The target is a transcriptional regulator from Burkholderiales, possibly a single domain of it: MAKPHDLHLFDWNKMIDSFHKESDRGAAVLVGGFVENYLGVYLQSLVVDLKVAEDLFQAVGPLSSFNQRIAVARAFGFISKGDYDDLNLIRRIRNHFAHHPLEASFSASPVAQLATRLSEQKTASESHLNSLEERNKLAYLYSCAQLCGRLHLRMEKREKAAEETRR

The starting design is a minibinder of 64 residues: EEFKSKKEAMKAIVKYGKELVEKGDKNMTLREFREKLLERFKGPKVQKLIERNFFKILALLVSQ

This is the structural model for those sequences.
């Protein structure tokens, strides 16, 4: 996957526009899939041997699934406890939508209950004009966005430190 | 540049970001967009806020 900062702003805006216009299921899968892919990019950035690493992320590899990526990232301390908690909530929400395509929504249990625990729920709830569904959908979007931003900052700092060492 | 709160800083950043989107440069990358924000908003506090919240700022550009 290309690094997010190599994407065009126009294409990113189309993705966010699609998130808002999609069904709850479509939105959850779209943005949850982005987070899963970006966690993969983050883990790949920690690799010493790139050729060996390619096989880890391929289908049926030990880092091919969202759950495997989260577990390894936390077990080795590559993400914080807070990131781990948010990632598991995001994964559970996406998985619920995937297994319940007709009845799941951001306003219904168990998704609504999981969404209340997302790190960005408070900021999403500060909008007085949003329905429960929209507030939880925004909490999911904002938590995903902030998580990707934290991973990006860690990668960027690591890249800058590596450049300074090679000088 | 100093702001009274993080909320006021975020509002200013999102407003400027929307102005950049309205100009319609379809070739601008997210990296270039971030650099434009850092050029417009000077000061270690506001630039740290931009860096820590970059993807949320992006999400807010298209919010309904």
């Amino acid at each position: 996957m290309a690094k997010p900062h190599d994407l065009h702003l126009f294409d990113w805006n189309k993705m966010i526009d699609s998130f808002h216009k999609e069904s709850d299921r479509g939105a959850a899968v779209l943005v949850g899939g982005f987070v899963e892919n970006y966690l993969g990019v983050y883990l790949q950035s920690l690799v010493v041997d790139l050729k060996v690493a390619e096989d880890l992320f391929q289908a049926v590899g030990p880092l091919s699934s969202f759950n495997q990526r989260i577990a390894v990232a936390r077990a080795f301390g590559f993400i914080s406890k807070g990131d781990y908690d948010d990632l598991n909530l995001i994964r559970r929400i996406r998985n619920h939508f995937a297994h319940h395509p007709l009845e799941a929504s951001f306003s219904a249990s168990p998704v609504a209950q999981l969404a209340t625990r997302l790190s960005e729920q408070k900021t999403a709830s500060e909008s007085h004009l949003n329905s429960l569904e929209e507030r939880n959908k925004l909490a999911y979007l904002y938590s995903c966005a902030q998580l990707c931003g934290r991973l990006h900052l860690r990668m960027e700092k690591r890249e800058k430190a590596a450049e300074e060492t090679r000088r | 540049e100093e702001f009274k709160s993080k909320k006021e800083a975020m509002k200013a950043i999102v407003k400027y970001g929307k102005e950049l989107v309205e100009k319609g440069d379809k070739n601008m990358t997210l990296r270039e967009f971030r650099e434009k924000l850092l050029e417009r908003f000077k000061g270690p506090k506001v630039q740290k806020l931009i860096e820590r919240n970059f993807f949320k700022i992006l999400a807010l550009l298209v919010s309904q």

The site combines a loop near the target's N terminus with a largely nonpolar helical surface that includes Leu9, Trp12, Ile16, Leu141, Tyr142, Ala145 and Gly149. The target's acidic Asp6, Glu120 and Glu156 offer partners for positive charges. The binder meets this site with its second and third helices and the loop preceding the second.

All structures and changes in binding described here are computed, not measured. Each step modifies the template, meaning the best design so far, which is initially the starting design.

Step 1 combines R34M, K56N and V62A, and predicted binding is greatly reduced. In the template, Arg34 and Lys56 form salt bridges with target Glu156 and Glu120, while Val62 rests against target Asn13, Ile16 and Asp17. The variant cannot be placed reliably on the target. Losing both charge pairs is a plausible cause, but the three effects cannot be separated.

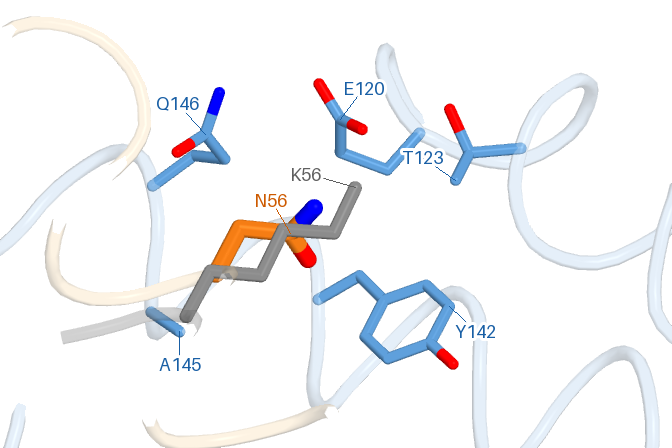
K56N near target Glu120, Tyr142 and Gln146, with the old side chain gray, the new one orange and target residues blue. Each close-up shows one of several predicted models, with close polar atoms joined by dashes; the text goes by what most predictions agree on, which may be fewer bonds.

Step 2 pairs R31F with F54L and is computed to be highly unfavorable. Binder Arg31, in helix 2, forms a salt bridge with target Asp6, and both it and Phe54, in helix 3, touch target His5. Phenylalanine cannot supply the charge, although without a trustworthy model of the complex the cause remains uncertain.

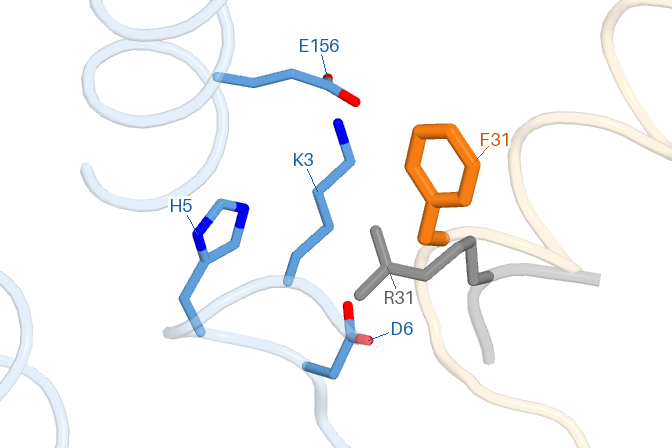
R31F beside target His5, Asp6 and Glu156.

In step 3, R31K alone leaves predicted binding essentially unchanged, and the template is retained. Lysine keeps the backbone hydrogen bond to target His5 but loses the Asp6 salt bridge, while binder Val62 gains a backbone hydrogen bond to target His20. That salt bridge thus appears dispensable here.

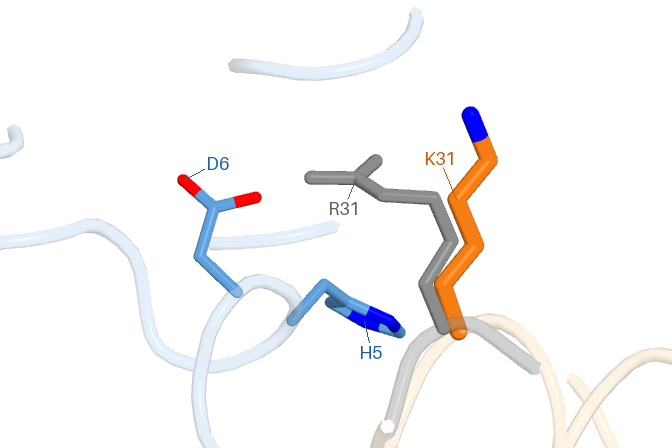
R31K with target His5 and Asp6.

Step 4 introduces F54Y and A59G, which together are predicted to be severely damaging. Template Phe54 touches target His5 and Ala59 touches target Leu141, but the variant has no dependable binding position. Glycine removes a contacting methyl group and tends to destabilize helices, a possible explanation that this pair cannot establish.

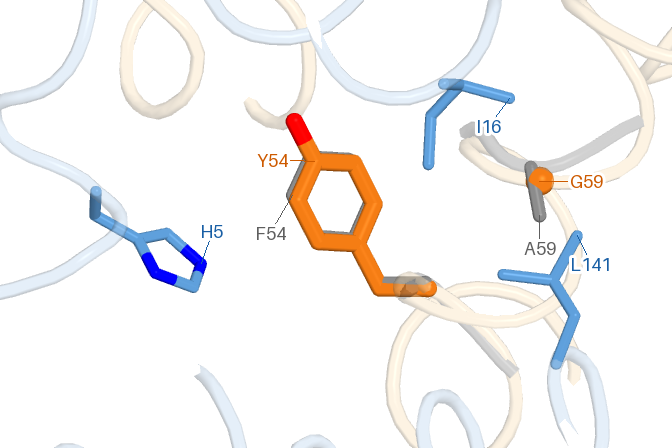
A59G and F54Y laid onto the template's pose, with target His5, Ile16 and Leu141.

With F55A, step 5 is inferior by the score. The binder's Phe55 ring lies against target Pro4, His5, Ala145, Cys148 and Gly149, whereas alanine reaches only Gln146, and the binder shifts. The small residues on this target helix probably leave a hollow that takes a large side chain to fill.

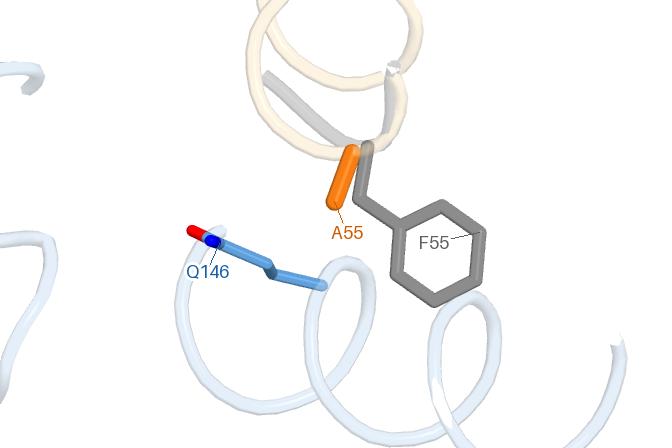
F55A near target Gln146, with the old binder laid onto the new pose.

Step 6, R34D with L61M, is predicted to be tolerated, but brings no clear gain and is not adopted. Binder Asp34 gives up the salt bridge to target Glu156 and only grazes His5, while position 61 stays marginal. This suggests that losing the same bridge does not by itself explain step 1.

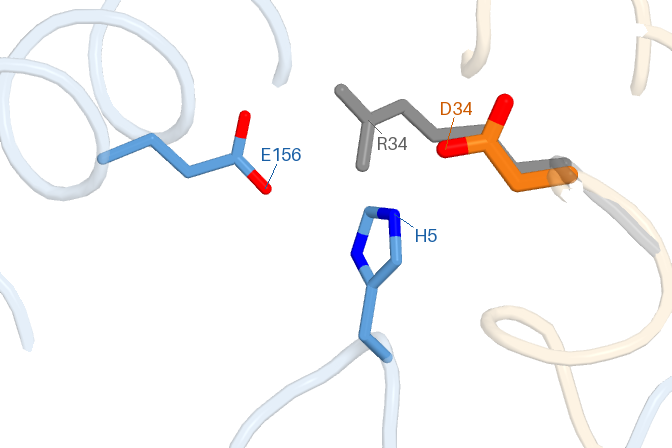
R34D with target His5 and Glu156.

Step 7 makes R31L, F55Q and L58R, and predicted binding is sharply reduced. No credible complex emerges. Besides removing binder Arg31, the substitutions put polar groups in place of Phe55 and of Leu58, which leans on target Trp12. Burying an amide and a charge against this nonpolar surface is likely to be costly.

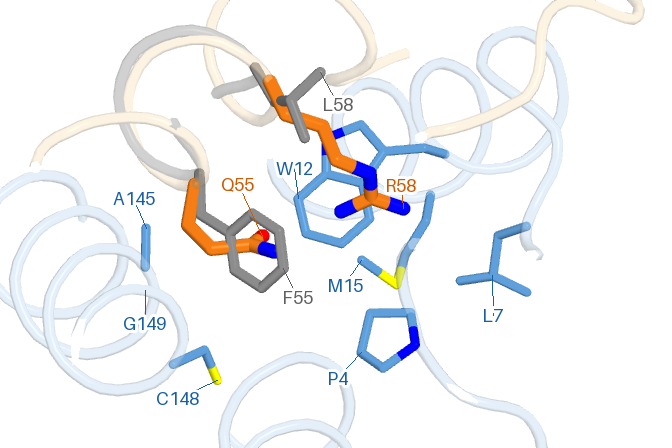
F55Q and L58R laid onto the template's pose, near target Trp12, Ala145, Cys148 and Gly149.

In step 8, L60I and V62L improve predicted binding, and the variant becomes the template. Binder Ile60 keeps the contact with target Tyr142, and Leu62 keeps Asn13 and Ile16 but leaves Asp17. Elsewhere, binder Arg31 gains a salt bridge to target Glu156, Arg52 a backbone hydrogen bond to Gln146, and Phe55 a contact with His152, while some His5 contacts disappear. The pair may seat the binder better, though neither substitution can be credited alone.

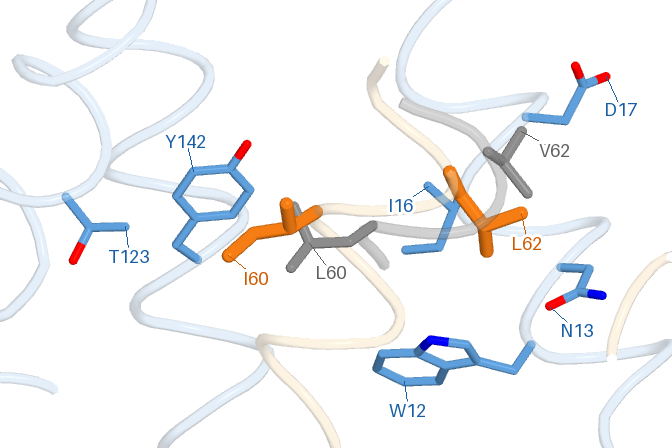
V62L and L60I with target Asn13, Ile16, Asp17 and Tyr142.

Step 9 brings together N27T, M28V and I60F and is far inferior by the score. The two binder loop residues keep their backbone hydrogen bonds to target His8 and Leu9, and Phe60 still meets Tyr142. Binder Ser63 loses a hydrogen bond to target His20, but the contacts hardly explain so large a decline.

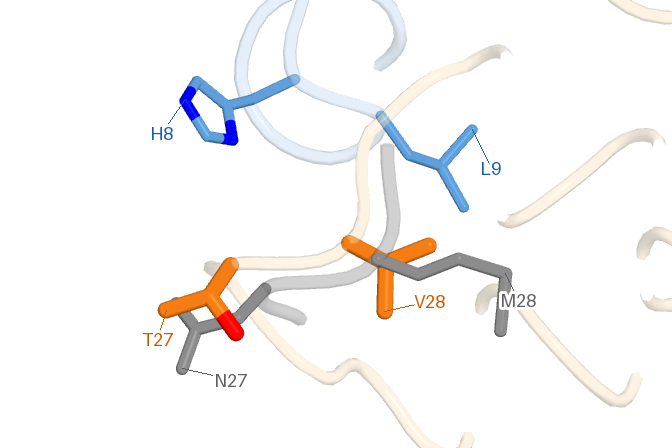
M28V and N27T alongside target His8 and Leu9.

Step 10 combines R31K with F55L and is predicted to be very damaging. The variant's placement is unreliable. Leucine may fill the space around target Trp12, Ala145 and Gly149 less well than a ring. Although R31K is tolerated in step 3, binder Arg31 now pairs with target Asp6, Glu156 and Glu159, so its replacement could also matter.

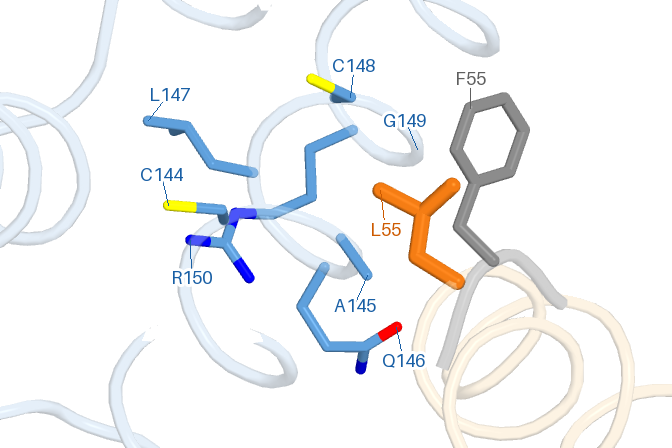
F55L laid onto the template's pose, by target Ala145, Cys148 and Gly149.

Step 11, I60F with L62S, is computed to be strongly unfavorable. Binder Phe60 stays on target Tyr142, while Ser62 keeps Ile16 and trades contact with Asn13 for a hydrogen bond to Asp17. The bonds that binder Arg31 and Arg52 gained in step 8 are lost. I60F is shared with step 9, which casts suspicion on the bulky ring without isolating it.

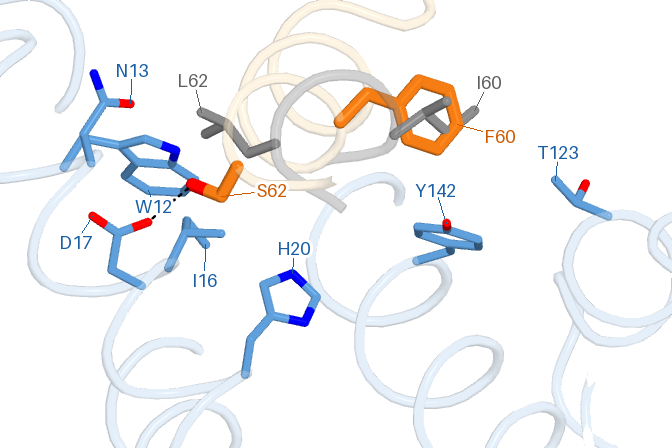
L62S and I60F with target Asn13, Ile16, Asp17 and Tyr142.

The single substitution L30R, in step 12, greatly reduces predicted binding. Binder Leu30 nestles among target Leu7, Leu9 and Trp12, and its backbone hydrogen-bonds to that of Leu7. Arginine retains only the Leu9 contact, presumably because a long, charged side chain fits poorly in this hydrophobic cluster.

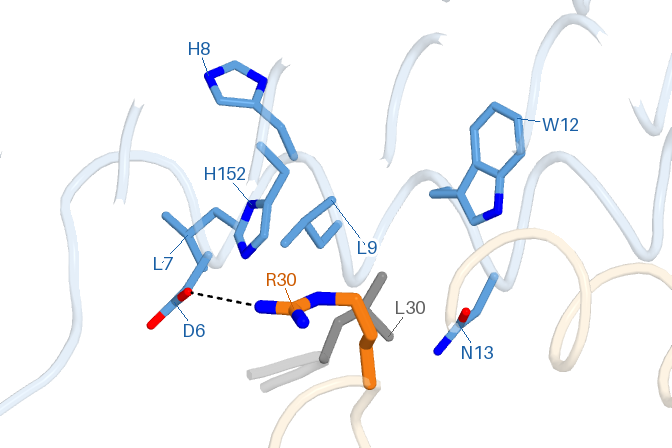
L30R among target Leu7, Leu9 and Trp12.

Step 13 makes A59T, which is predicted to be advantageous and is carried forward. Binder Ala59 touches target Leu141 and Tyr142. Threonine keeps both, reaches Ile16 and Ala145, and hydrogen-bonds to Trp12. Its methyl and hydroxyl groups seem well matched to a nonpolar recess containing one polar partner.

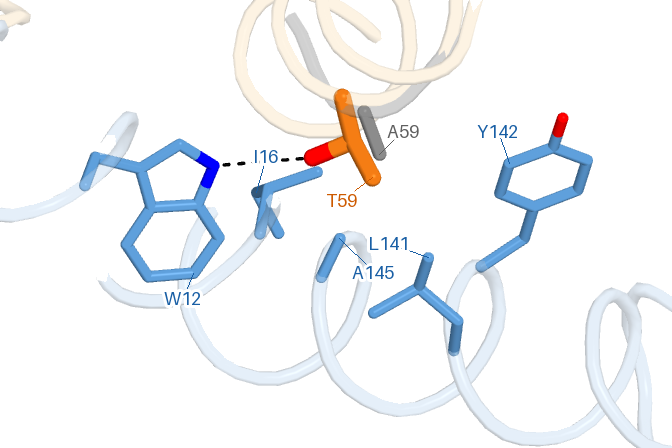
A59T with target Trp12, Ile16, Leu141, Tyr142 and Ala145.

In step 14, I60Q is computed to be highly unfavorable. Binder Ile60 lies against target Tyr142, whereas glutamine makes no persistent contact with the target. A nonpolar group appears necessary here, though the Phe60 variants show that touching Tyr142 does not ensure a favorable result.

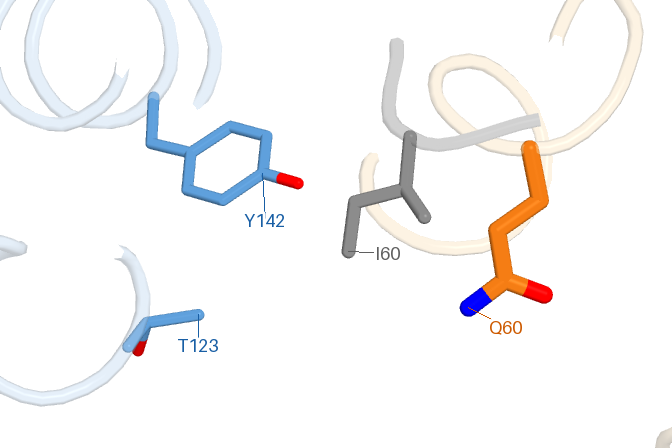
I60Q near target Thr123 and Tyr142.

Step 15 tries R52K and L58I; predicted binding is about the same, and the template stands. Binder Lys52 preserves the hydrogen bond to target Gln146, as is reasonable for a bond made through the backbone. Ile58 covers target Leu9 and Trp12 much as leucine does.

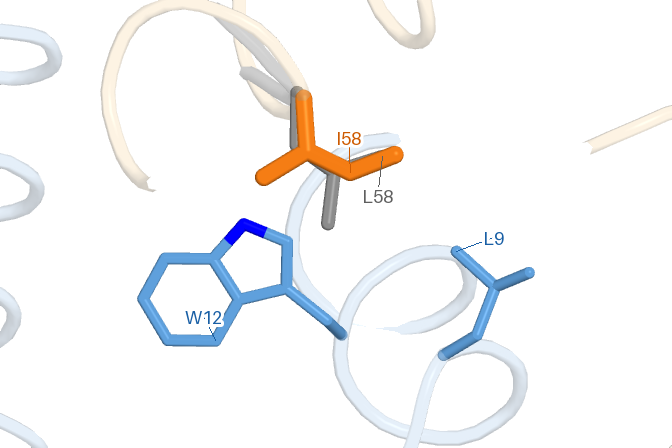
L58I against target Leu9 and Trp12.

Step 16, L30Q with R31Q, is predicted to be severely damaging. Binder Gln30 hydrogen-bonds to target Leu9 and Asn13 but abandons Leu7 and Trp12. Gln31 loses the arginine's salt bridges, and binder Met28 loses its backbone bond to target Leu9. The new hydrogen bonds apparently cannot compensate.

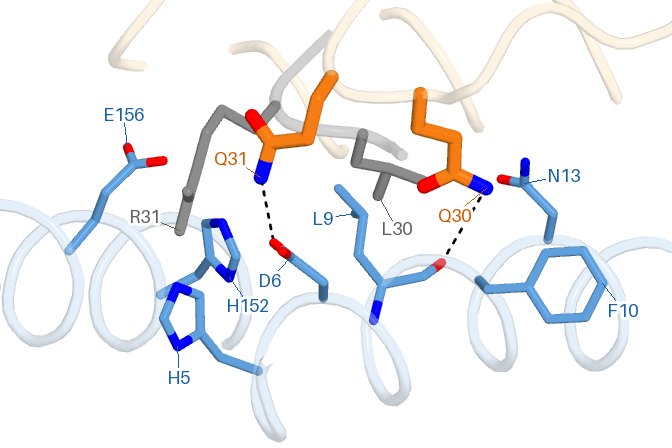
L30Q and R31Q with target Asp6, Leu9, Asn13 and Glu156.

Step 17 introduces E51Y, F54Y and L58Y; the variant is superior by the score and becomes the template. Binder Tyr51 rests on target Leu153, which glutamate scarcely reaches. Tyr54 keeps the ring contacts with target His152 and Leu153 and adds hydrogen bonds to His152 and the backbone of Gly149 and Leu153. Tyr58 retains target Leu9 and Trp12 and hydrogen-bonds to Asn13. The gain plausibly comes from adding polar bonds while preserving packing, though individual shares are unknown. The presence of F54Y also points toward A59G as the liability in step 4, albeit on a different template.

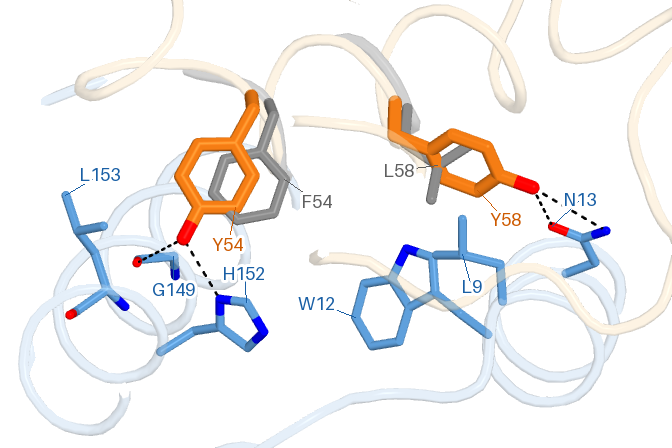
F54Y and L58Y with target Leu9, Trp12, Asn13, Gly149, His152 and Leu153.

Step 18 pairs L30V with S63A, and predicted binding is greatly reduced. Binder Val30 keeps target Leu9 but loses Leu7 and His152, and neighboring Met28 and Thr29 lose hydrogen bonds to the target. Ala63 lacks the hydroxyl that bonds to target His20 and only brushes the surface. Either substitution could be responsible.

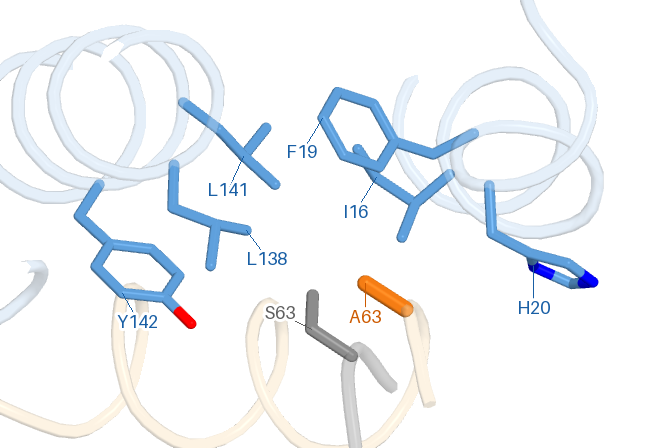
S63A near target Ile16, His20, Leu141 and Tyr142.

The best design is that of step 17. It carries E51Y, F54Y, L58Y, A59T, L60I and V62L, all in helix 3, and its confidently modelled complex has much better predicted binding than the start.

Its sequence is: EEFKSKKEAMKAIVKYGKELVEKGDKNMTLREFREKLLERFKGPKVQKLIYRNYFKIYTILLSQ

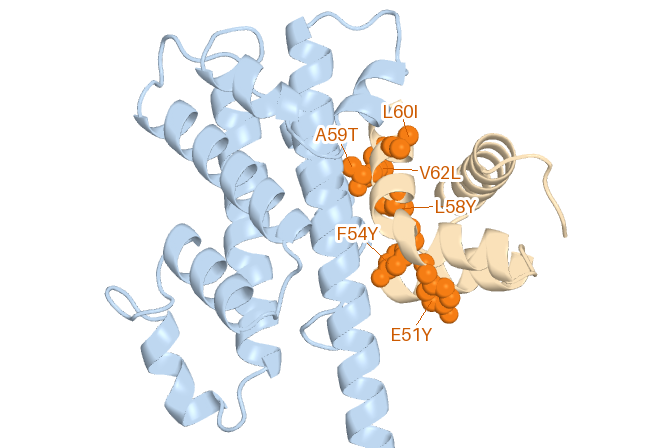
The final complex, with the target pale blue, the binder pale orange and side chains that differ from the start as orange spheres.

The predictions favor a binder whose third helix presents a mostly hydrophobic face with well-placed hydroxyl groups. Single substitutions give the firmest evidence: a large ring at binder position 55 over target Ala145 and Gly149, threonine at 59 beside target Trp12, a nonpolar residue such as isoleucine at 60 against target Tyr142, and, in helix 2, leucine at 30 against target Leu7 and Leu9. Combined substitutions support tyrosines at binder positions 51, 54 and 58 and leucine at 62, and suggest keeping Ser63 and the backbone bonds of residues 28 and 30.

Individual salt bridges from binder positions 31 and 34 appear less important. What the predictions disfavor is shrinking Phe55 or placing long polar or charged side chains at 30 or 60, and, less certainly, glycine at 59 or phenylalanine at 60.